Reading a Nanobody Interface One Substitution at a Time

How does a small protein grip a surface that is greasy in one place and charged in the next? The site considered here sets that problem. Exposed aromatic rings ask for nonpolar company, several acidic side chains ask for positive charge, and an arginine sits among them, ready to repel any positive charge that comes too near. The target is the [ribosomal protein bS18]-alanine N-acetyltransferase of Neptunicella marina, an enzyme that acetylates a ribosomal protein. The binder is a nanobody. Every structure and every binding outcome discussed here was computed; none was measured.

Target sequence: MSYANFLSCLSGKYFAFVAYQNEQLVGLYLAHQVLDELTLIEVGVAPEYRGKGYGKALMQHFEQQGVKRGAQQFWLEVRESNHIAIALYQSLDFSEIEIRKNYYPSENGHENAVVMSKFTF

Starting nanobody, the first parent sequence: QVQLVESGGGLVQAGGSLRLSCVVSGSVSNVLITGWYRQAPGKQRELVAAIIRSGSTKYVDSVKGRFTISKDNAKKTVYLQMNSLKPEDTADYFCNLKSRDLPGGKVWGQGTQVTVSS

Residues are numbered sequentially along each chain as shown, not by an antibody scheme.

1. Had R100E been chosen, would the binder be predicted to hold onto the target more firmly? R100 lies in CDR3, where it forms salt bridges with the target's E77 and E98 but also sits close to the target's own R100, a like charge.

Result: No, less firmly, by prediction, so the parent sequence stands. The model gives no reliable placement for E100. Probably the new negative charge is unwelcome beside two glutamates.

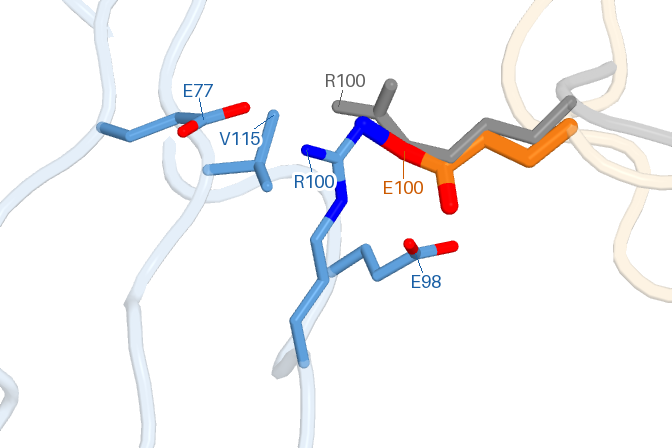
R100E in close-up, with the old side chain gray, the new one orange, and the target's E77, E98, R100 and V115 blue. These views use one predicted model apiece and draw its polar contacts as dashes; the description keeps to bonds found in a majority of the models.

2. I hope you don't mind my asking, but is L32R expected to reduce how well the binder holds onto the target? L32, in CDR1, packs against the target's I97 and E98.

Result: Yes, the predicted hold is reduced, and the parent sequence is kept. No dependable contacts can be read for R32. A likely reason is that a charged side chain is a poor replacement for leucine beside I97, even with E98 nearby.

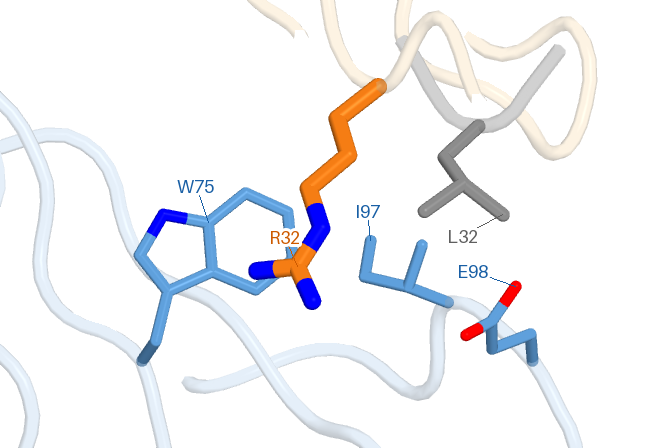
L32R in close-up, with the target's W75, I97 and E98.

3. How should the variant carrying both L32K and Y59F be ranked against the parent sequence in predicted binding? L32 makes the contacts just described. Y59, in CDR2, only grazes the target's F121.

Result: Below the parent sequence, which carries on unchanged. Neither new residue is placed with confidence. Lysine, like arginine, brings charge to a nonpolar contact, which may be the trouble, but the two substitutions came together and cannot be judged separately.

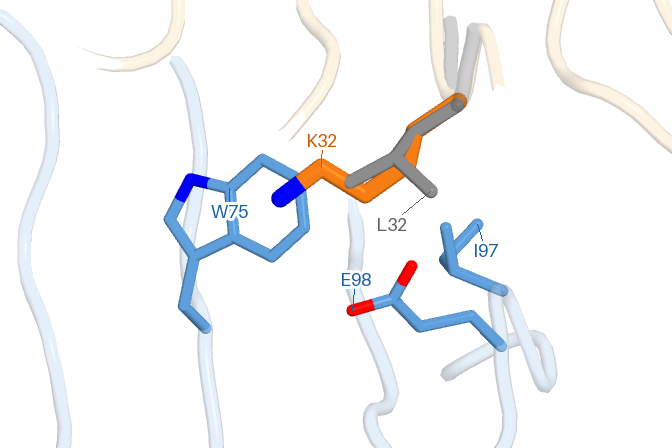
The L32K substitution in close-up, with the target's W75, I97 and E98.

4. Does the K98F variant bind the target less well than the parent sequence, as far as the model can tell? K98, in CDR3, packs against the target's E37, forms a salt bridge with it, and hydrogen-bonds to Q73.

Result: Yes, less well, by prediction, and the parent sequence remains. The pose of F98 is too uncertain to interpret. Phenylalanine has no charge to offer E37, and that loss is the simplest explanation.

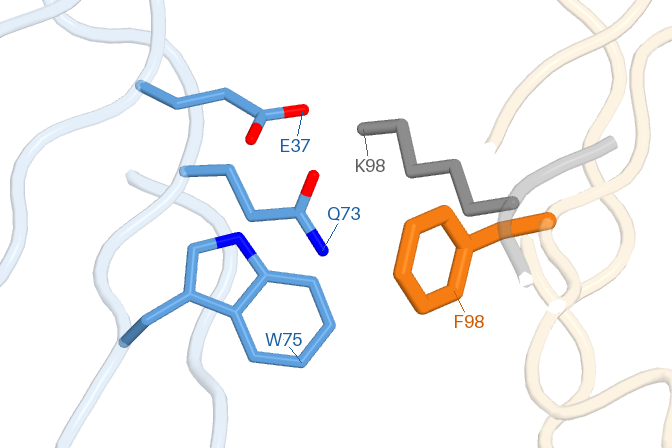
K98F in close-up, with the target's E37, Q73 and W75.

5. Had R100F been chosen, would the binder be predicted to hold on more firmly? We are back at R100, with its salt bridges to the target's E77 and E98 and its uneasy closeness to the target's R100.

Result: Yes, far more firmly, by prediction, and this variant becomes the parent sequence. F100 packs on the target's R100 and V115. Elsewhere, the binder's Y37 now packs on and hydrogen-bonds to D36, and Q44 packs on L35, while R45 and K98 lose their hydrogen bonds to Q72 and Q73. One plausible reason is that phenylalanine removes the like-charge clash and gains a nonpolar neighbor in V115.

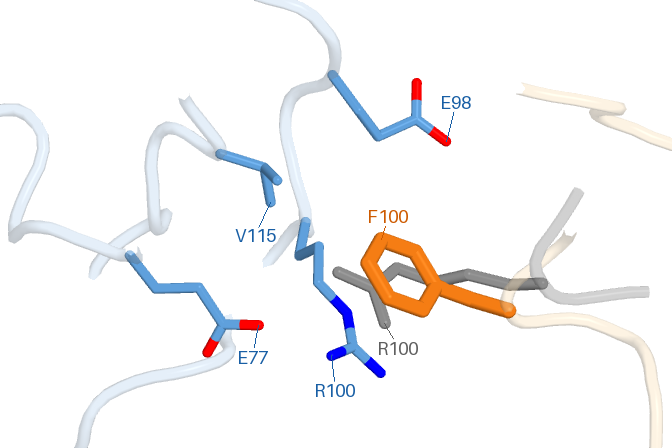
R100F in close-up, with the target's E77, E98, R100 and V115.

6. I hope you don't mind another question: is Y59L expected to reduce the hold? Y59 has only a marginal contact with the target's F121.

Result: Yes, and by a large margin in the prediction, so F100 stays in a parent sequence that is otherwise unaltered. L59 has no trustworthy pose. Leucine lacks both the ring and the hydroxyl of tyrosine, but so slight a contact does not explain so large a drop.

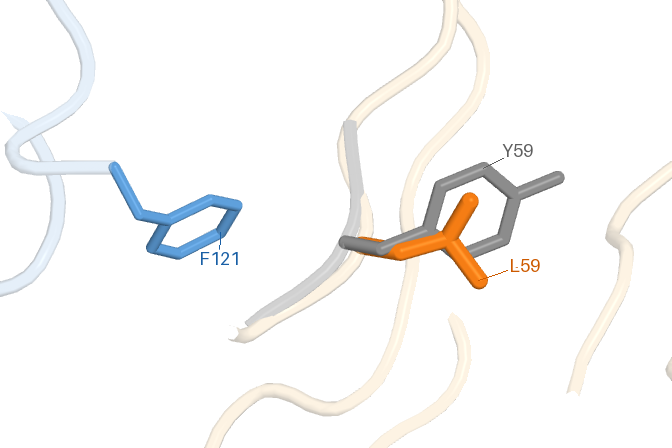
Y59L laid onto the earlier design's pose, with the target's F121.

7. How should the variant with L32G and Y59F be ranked against the parent sequence in predicted binding? In the current parent, L32 packs on the target's W75, I97 and E98, and Y59 still only brushes F121.

Result: Far below it, and the parent sequence is retained. The model offers no firm position for either new residue. Glycine has no side chain with which to replace leucine's packing, a probable contributor, though Y59F may share the blame.

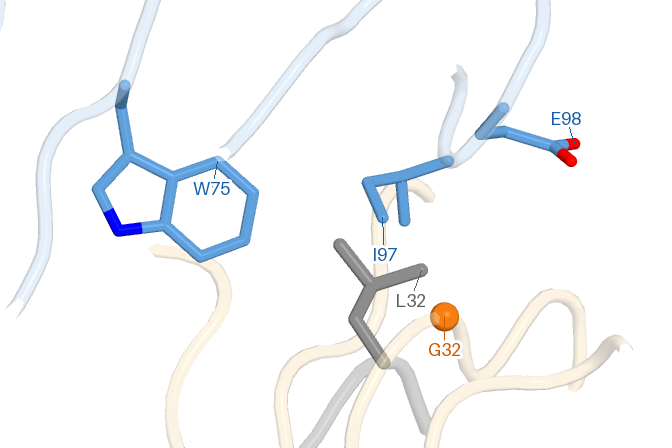
The L32G substitution in close-up, with the target's W75, I97 and E98.

8. Does the variant with I33D and Y59F bind less well than the parent sequence, in the model's estimate? I33, in CDR1, packs on the target's W75 and F119; Y59 is as before.

Result: Yes, far less well, by prediction, and the parent sequence holds its place. Neither replacement settles into a confident pose. A negative charge facing two aromatic rings is a likely cause, but the pairing leaves the share of each substitution open.

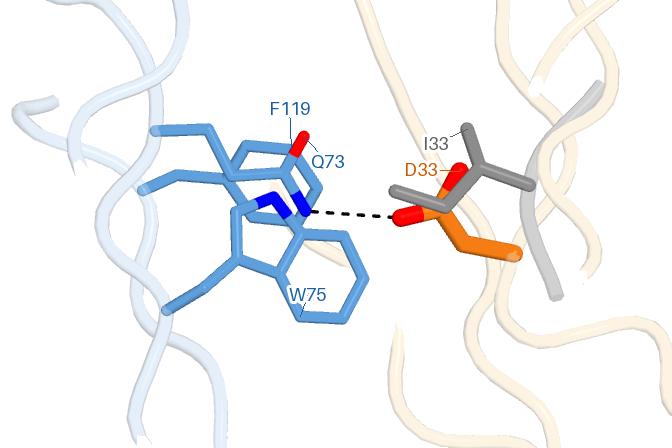
The I33D substitution in close-up, with the target's Q73, W75 and F119.

9. Had K58Q been chosen, would the binder be predicted to hold on more firmly? K58, in CDR2, packs along the target's F119 and F121.

Result: No, far less firmly, by prediction, and K58 is kept. Nothing certain can be said about where Q58 sits. Glutamine is shorter and uncharged, so it may cover the two rings less well.

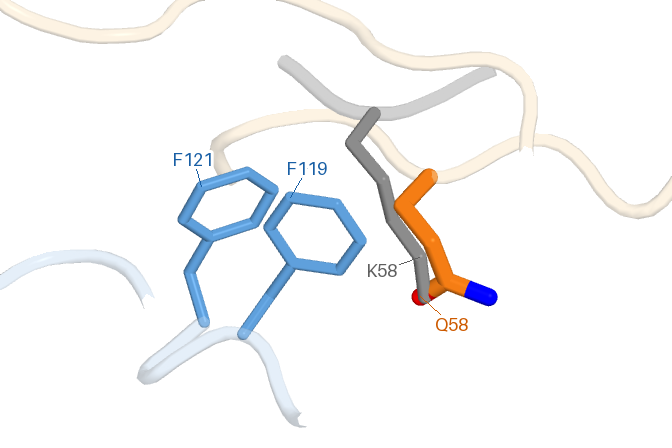
K58Q in close-up, with the target's F119 and F121.

10. Would F100D be expected to weaken the binder's hold on the target? F100 packs on the target's R100 and V115.

Result: Yes, the predicted hold is greatly reduced, and F100 remains in the parent sequence. D100 has no reliable pose. Aspartate might have been drawn to the target's R100, but it also gives up nonpolar packing and brings negative charge near E77 and E98, which probably costs more.

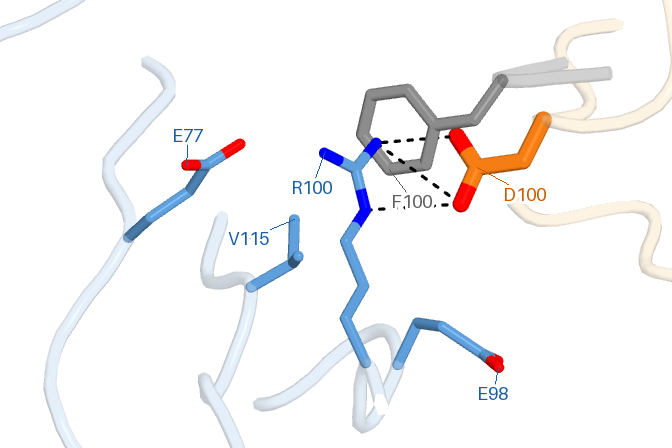
F100D in close-up, with the target's E77, E98, R100 and V115.

11. How should the variant with L32K and I33S be ranked against the parent sequence in predicted binding? L32 packs on the target's W75, I97 and E98, and its neighbor I33 on W75 and F119.

Result: Far below it, so both original residues stay. The model commits to no pose for K32 or S33. Two neighboring nonpolar side chains become polar at once, which likely weakens the packing, but the result cannot be divided between them.

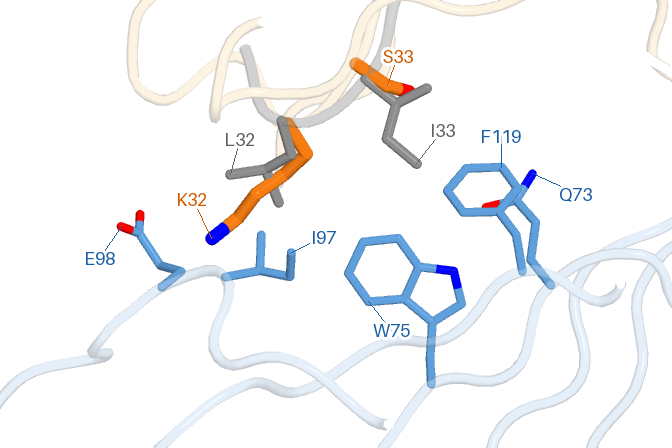
L32K and I33S laid onto the earlier design's pose, with the target's Q73, W75, I97, E98 and F119.

12. Does the K58F variant bind less well than the parent sequence, according to the model? K58 packs on the target's F119 and F121, so an aromatic replacement would put a third ring beside two others.

Result: Yes, far less well, by prediction, and lysine keeps the position. No contacts can be assigned to F58 with confidence. Like glutamine, phenylalanine lacks lysine's long, charged chain, which may be what matters, although no salt bridge is seen here to prove it.

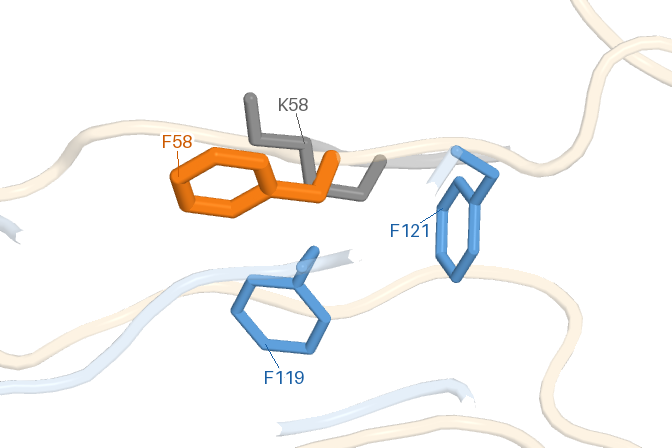
K58F in close-up, with the target's F119 and F121.

13. Had K58Q and K106H been chosen together, would a firmer hold be predicted? K58 packs on the target's F119 and F121; K106, in CDR3, packs on E37 and forms a salt bridge with it.

Result: No, a far weaker one, and the parent sequence is unchanged. Both new side chains lack a dependable pose. K58Q alone already brought a large predicted loss, so this variant says little about K106H, though histidine is usually a weaker source of positive charge than lysine.

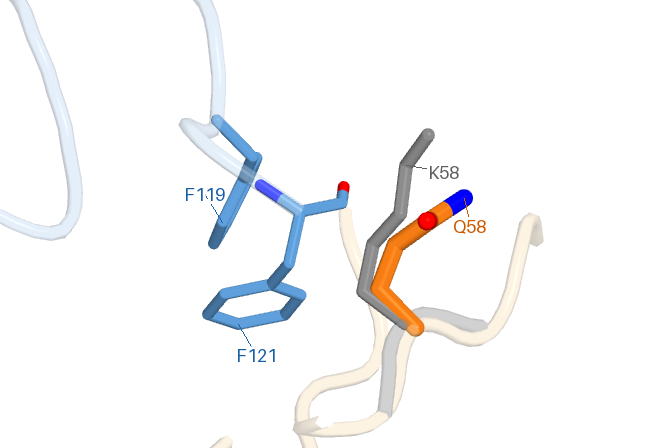
The K58Q substitution laid onto the earlier design's pose, with the target's F119 and F121.

14. Might I ask whether I33V is expected to reduce the hold? I33 packs on the target's W75 and F119, and valine is the same kind of side chain, one carbon smaller.

Result: No, the predicted hold becomes firmer, and V33 enters the parent sequence. V33 keeps both contacts, as its nonpolar character would suggest. Yet L47 no longer packs on Q73, nor K58 on F119, so the contacts do not explain the improvement.

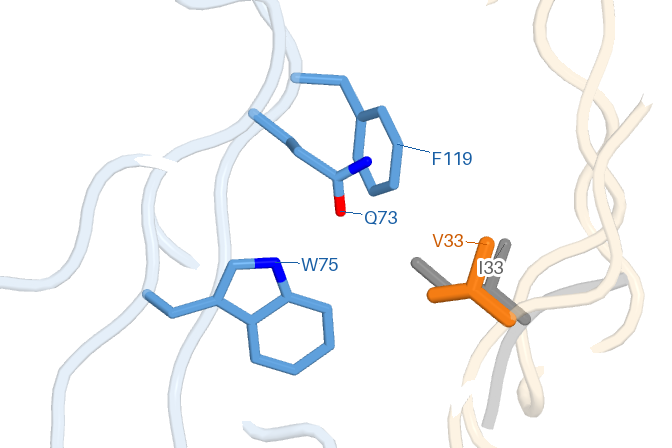
I33V in close-up, with the target's Q73, W75 and F119.

15. How should the variant with R53K and S54N be ranked against the parent sequence in predicted binding? Both positions are in CDR2. R53 forms a salt bridge with the target's E98, while S54 has no steady contact.

Result: Above it, and both substitutions are carried forward. K53 preserves the salt bridge, N54 packs on I97, and K58 packs on F119 again. The larger asparagine may simply reach a residue that serine could not, but the pair was tried only together, so neither earns the credit alone.

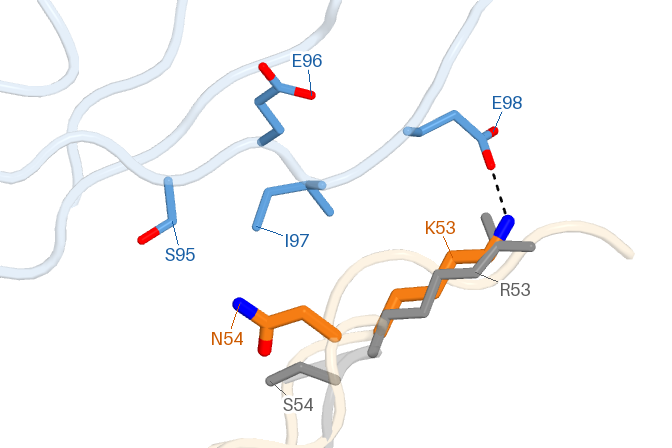
R53K and S54N in close-up, with the target's S95, E96, I97 and E98.

16. Does the F100R variant bind less well than the parent sequence, by prediction? This returns arginine to a position where F100 packs on the target's R100 and V115.

Result: No, about equally well, so the parent sequence keeps F100. R100 forms a salt bridge with E98 but again sits near the target's like-charged R100, and K53 now packs on E98. Attraction and repulsion may roughly offset each other here.

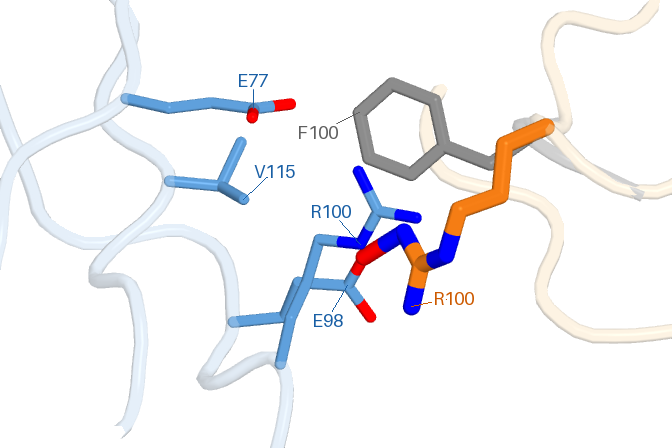
F100R in close-up, with the target's E77, E98, R100 and V115.

17. Had K98L been chosen, would the binder be predicted to hold on more firmly? K98 packs on the target's E37 and W75 and keeps its salt bridge with E37.

Result: No, far less firmly, and K98 stays. L98 has no confident pose. Leucine could still offer W75 a nonpolar surface, but it cannot pair with E37, and that probably matters more.

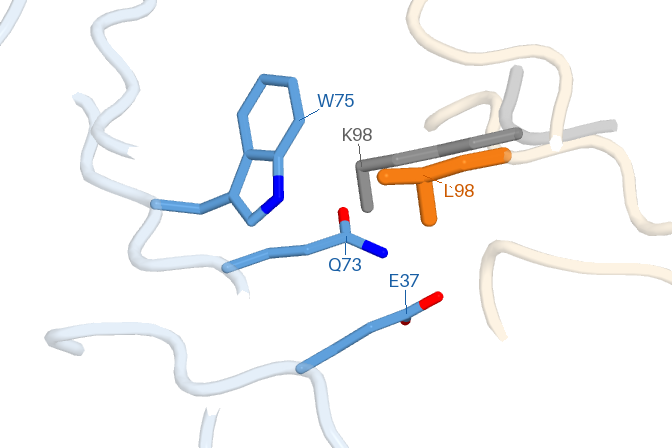
K98L in close-up, with the target's E37, Q73 and W75.

The best design overall is therefore the parent sequence reached with R53K and S54N, which also carries R100F and I33V. It is predicted to bind far better than the starting nanobody, and its modelled interface is confident.

Final nanobody: QVQLVESGGGLVQAGGSLRLSCVVSGSVSNVLVTGWYRQAPGKQRELVAAIIKNGSTKYVDSVKGRFTISKDNAKKTVYLQMNSLKPEDTADYFCNLKSFDLPGGKVWGQGTQVTVSS

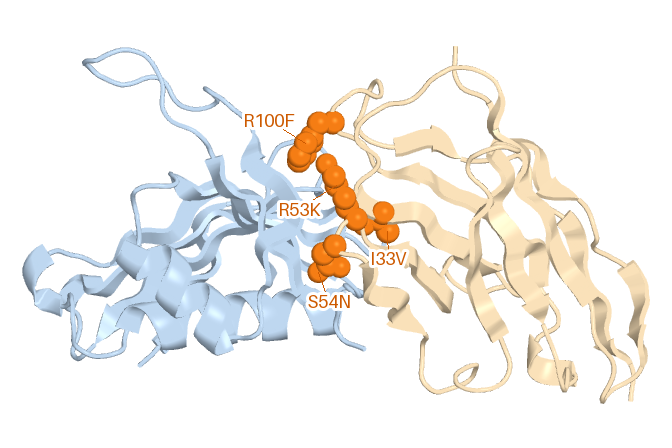
The whole final complex, with the target pale blue, the binder pale orange, and the side chains that differ from the start shown as orange spheres.

What, then, does this target want from a binder? The predictions favor a nonpolar CDR1 surface against W75, I97 and F119. At position 32, leucine outranked arginine; lysine and glycine also fared badly there, but only alongside other substitutions. At 33, valine is preferred to isoleucine, while aspartate and serine failed only in company.

Positive charge belongs opposite the acids. Lysine at 98 pairs with E37, and neither phenylalanine nor leucine could stand in for it. Lysine at 53 pairs with E98, as arginine did before it, and asparagine at 54 adds contact with I97. Lysine at 58 lies along F119 and F121, and both glutamine and phenylalanine cost a great deal there.

Position 100 calls for more caution. Acidic residues did poorly in both attempts. Phenylalanine was far better than arginine in the starting design, yet the two ranked level once the other changes were in place, so its advantage depends on the surroundings. Tyrosine at 59 is best left alone: leucine was heavily penalized, for reasons the contacts do not show. The framework also takes part, with Y37 reaching D36 and Q73, and L47 packing on F119 and F121 while its backbone hydrogen-bonds to Q72.

In short, the predictions favor nonpolar side chains against the rings, lysines where acids or long aromatic surfaces await them, and no new negative charge near E77 and E98.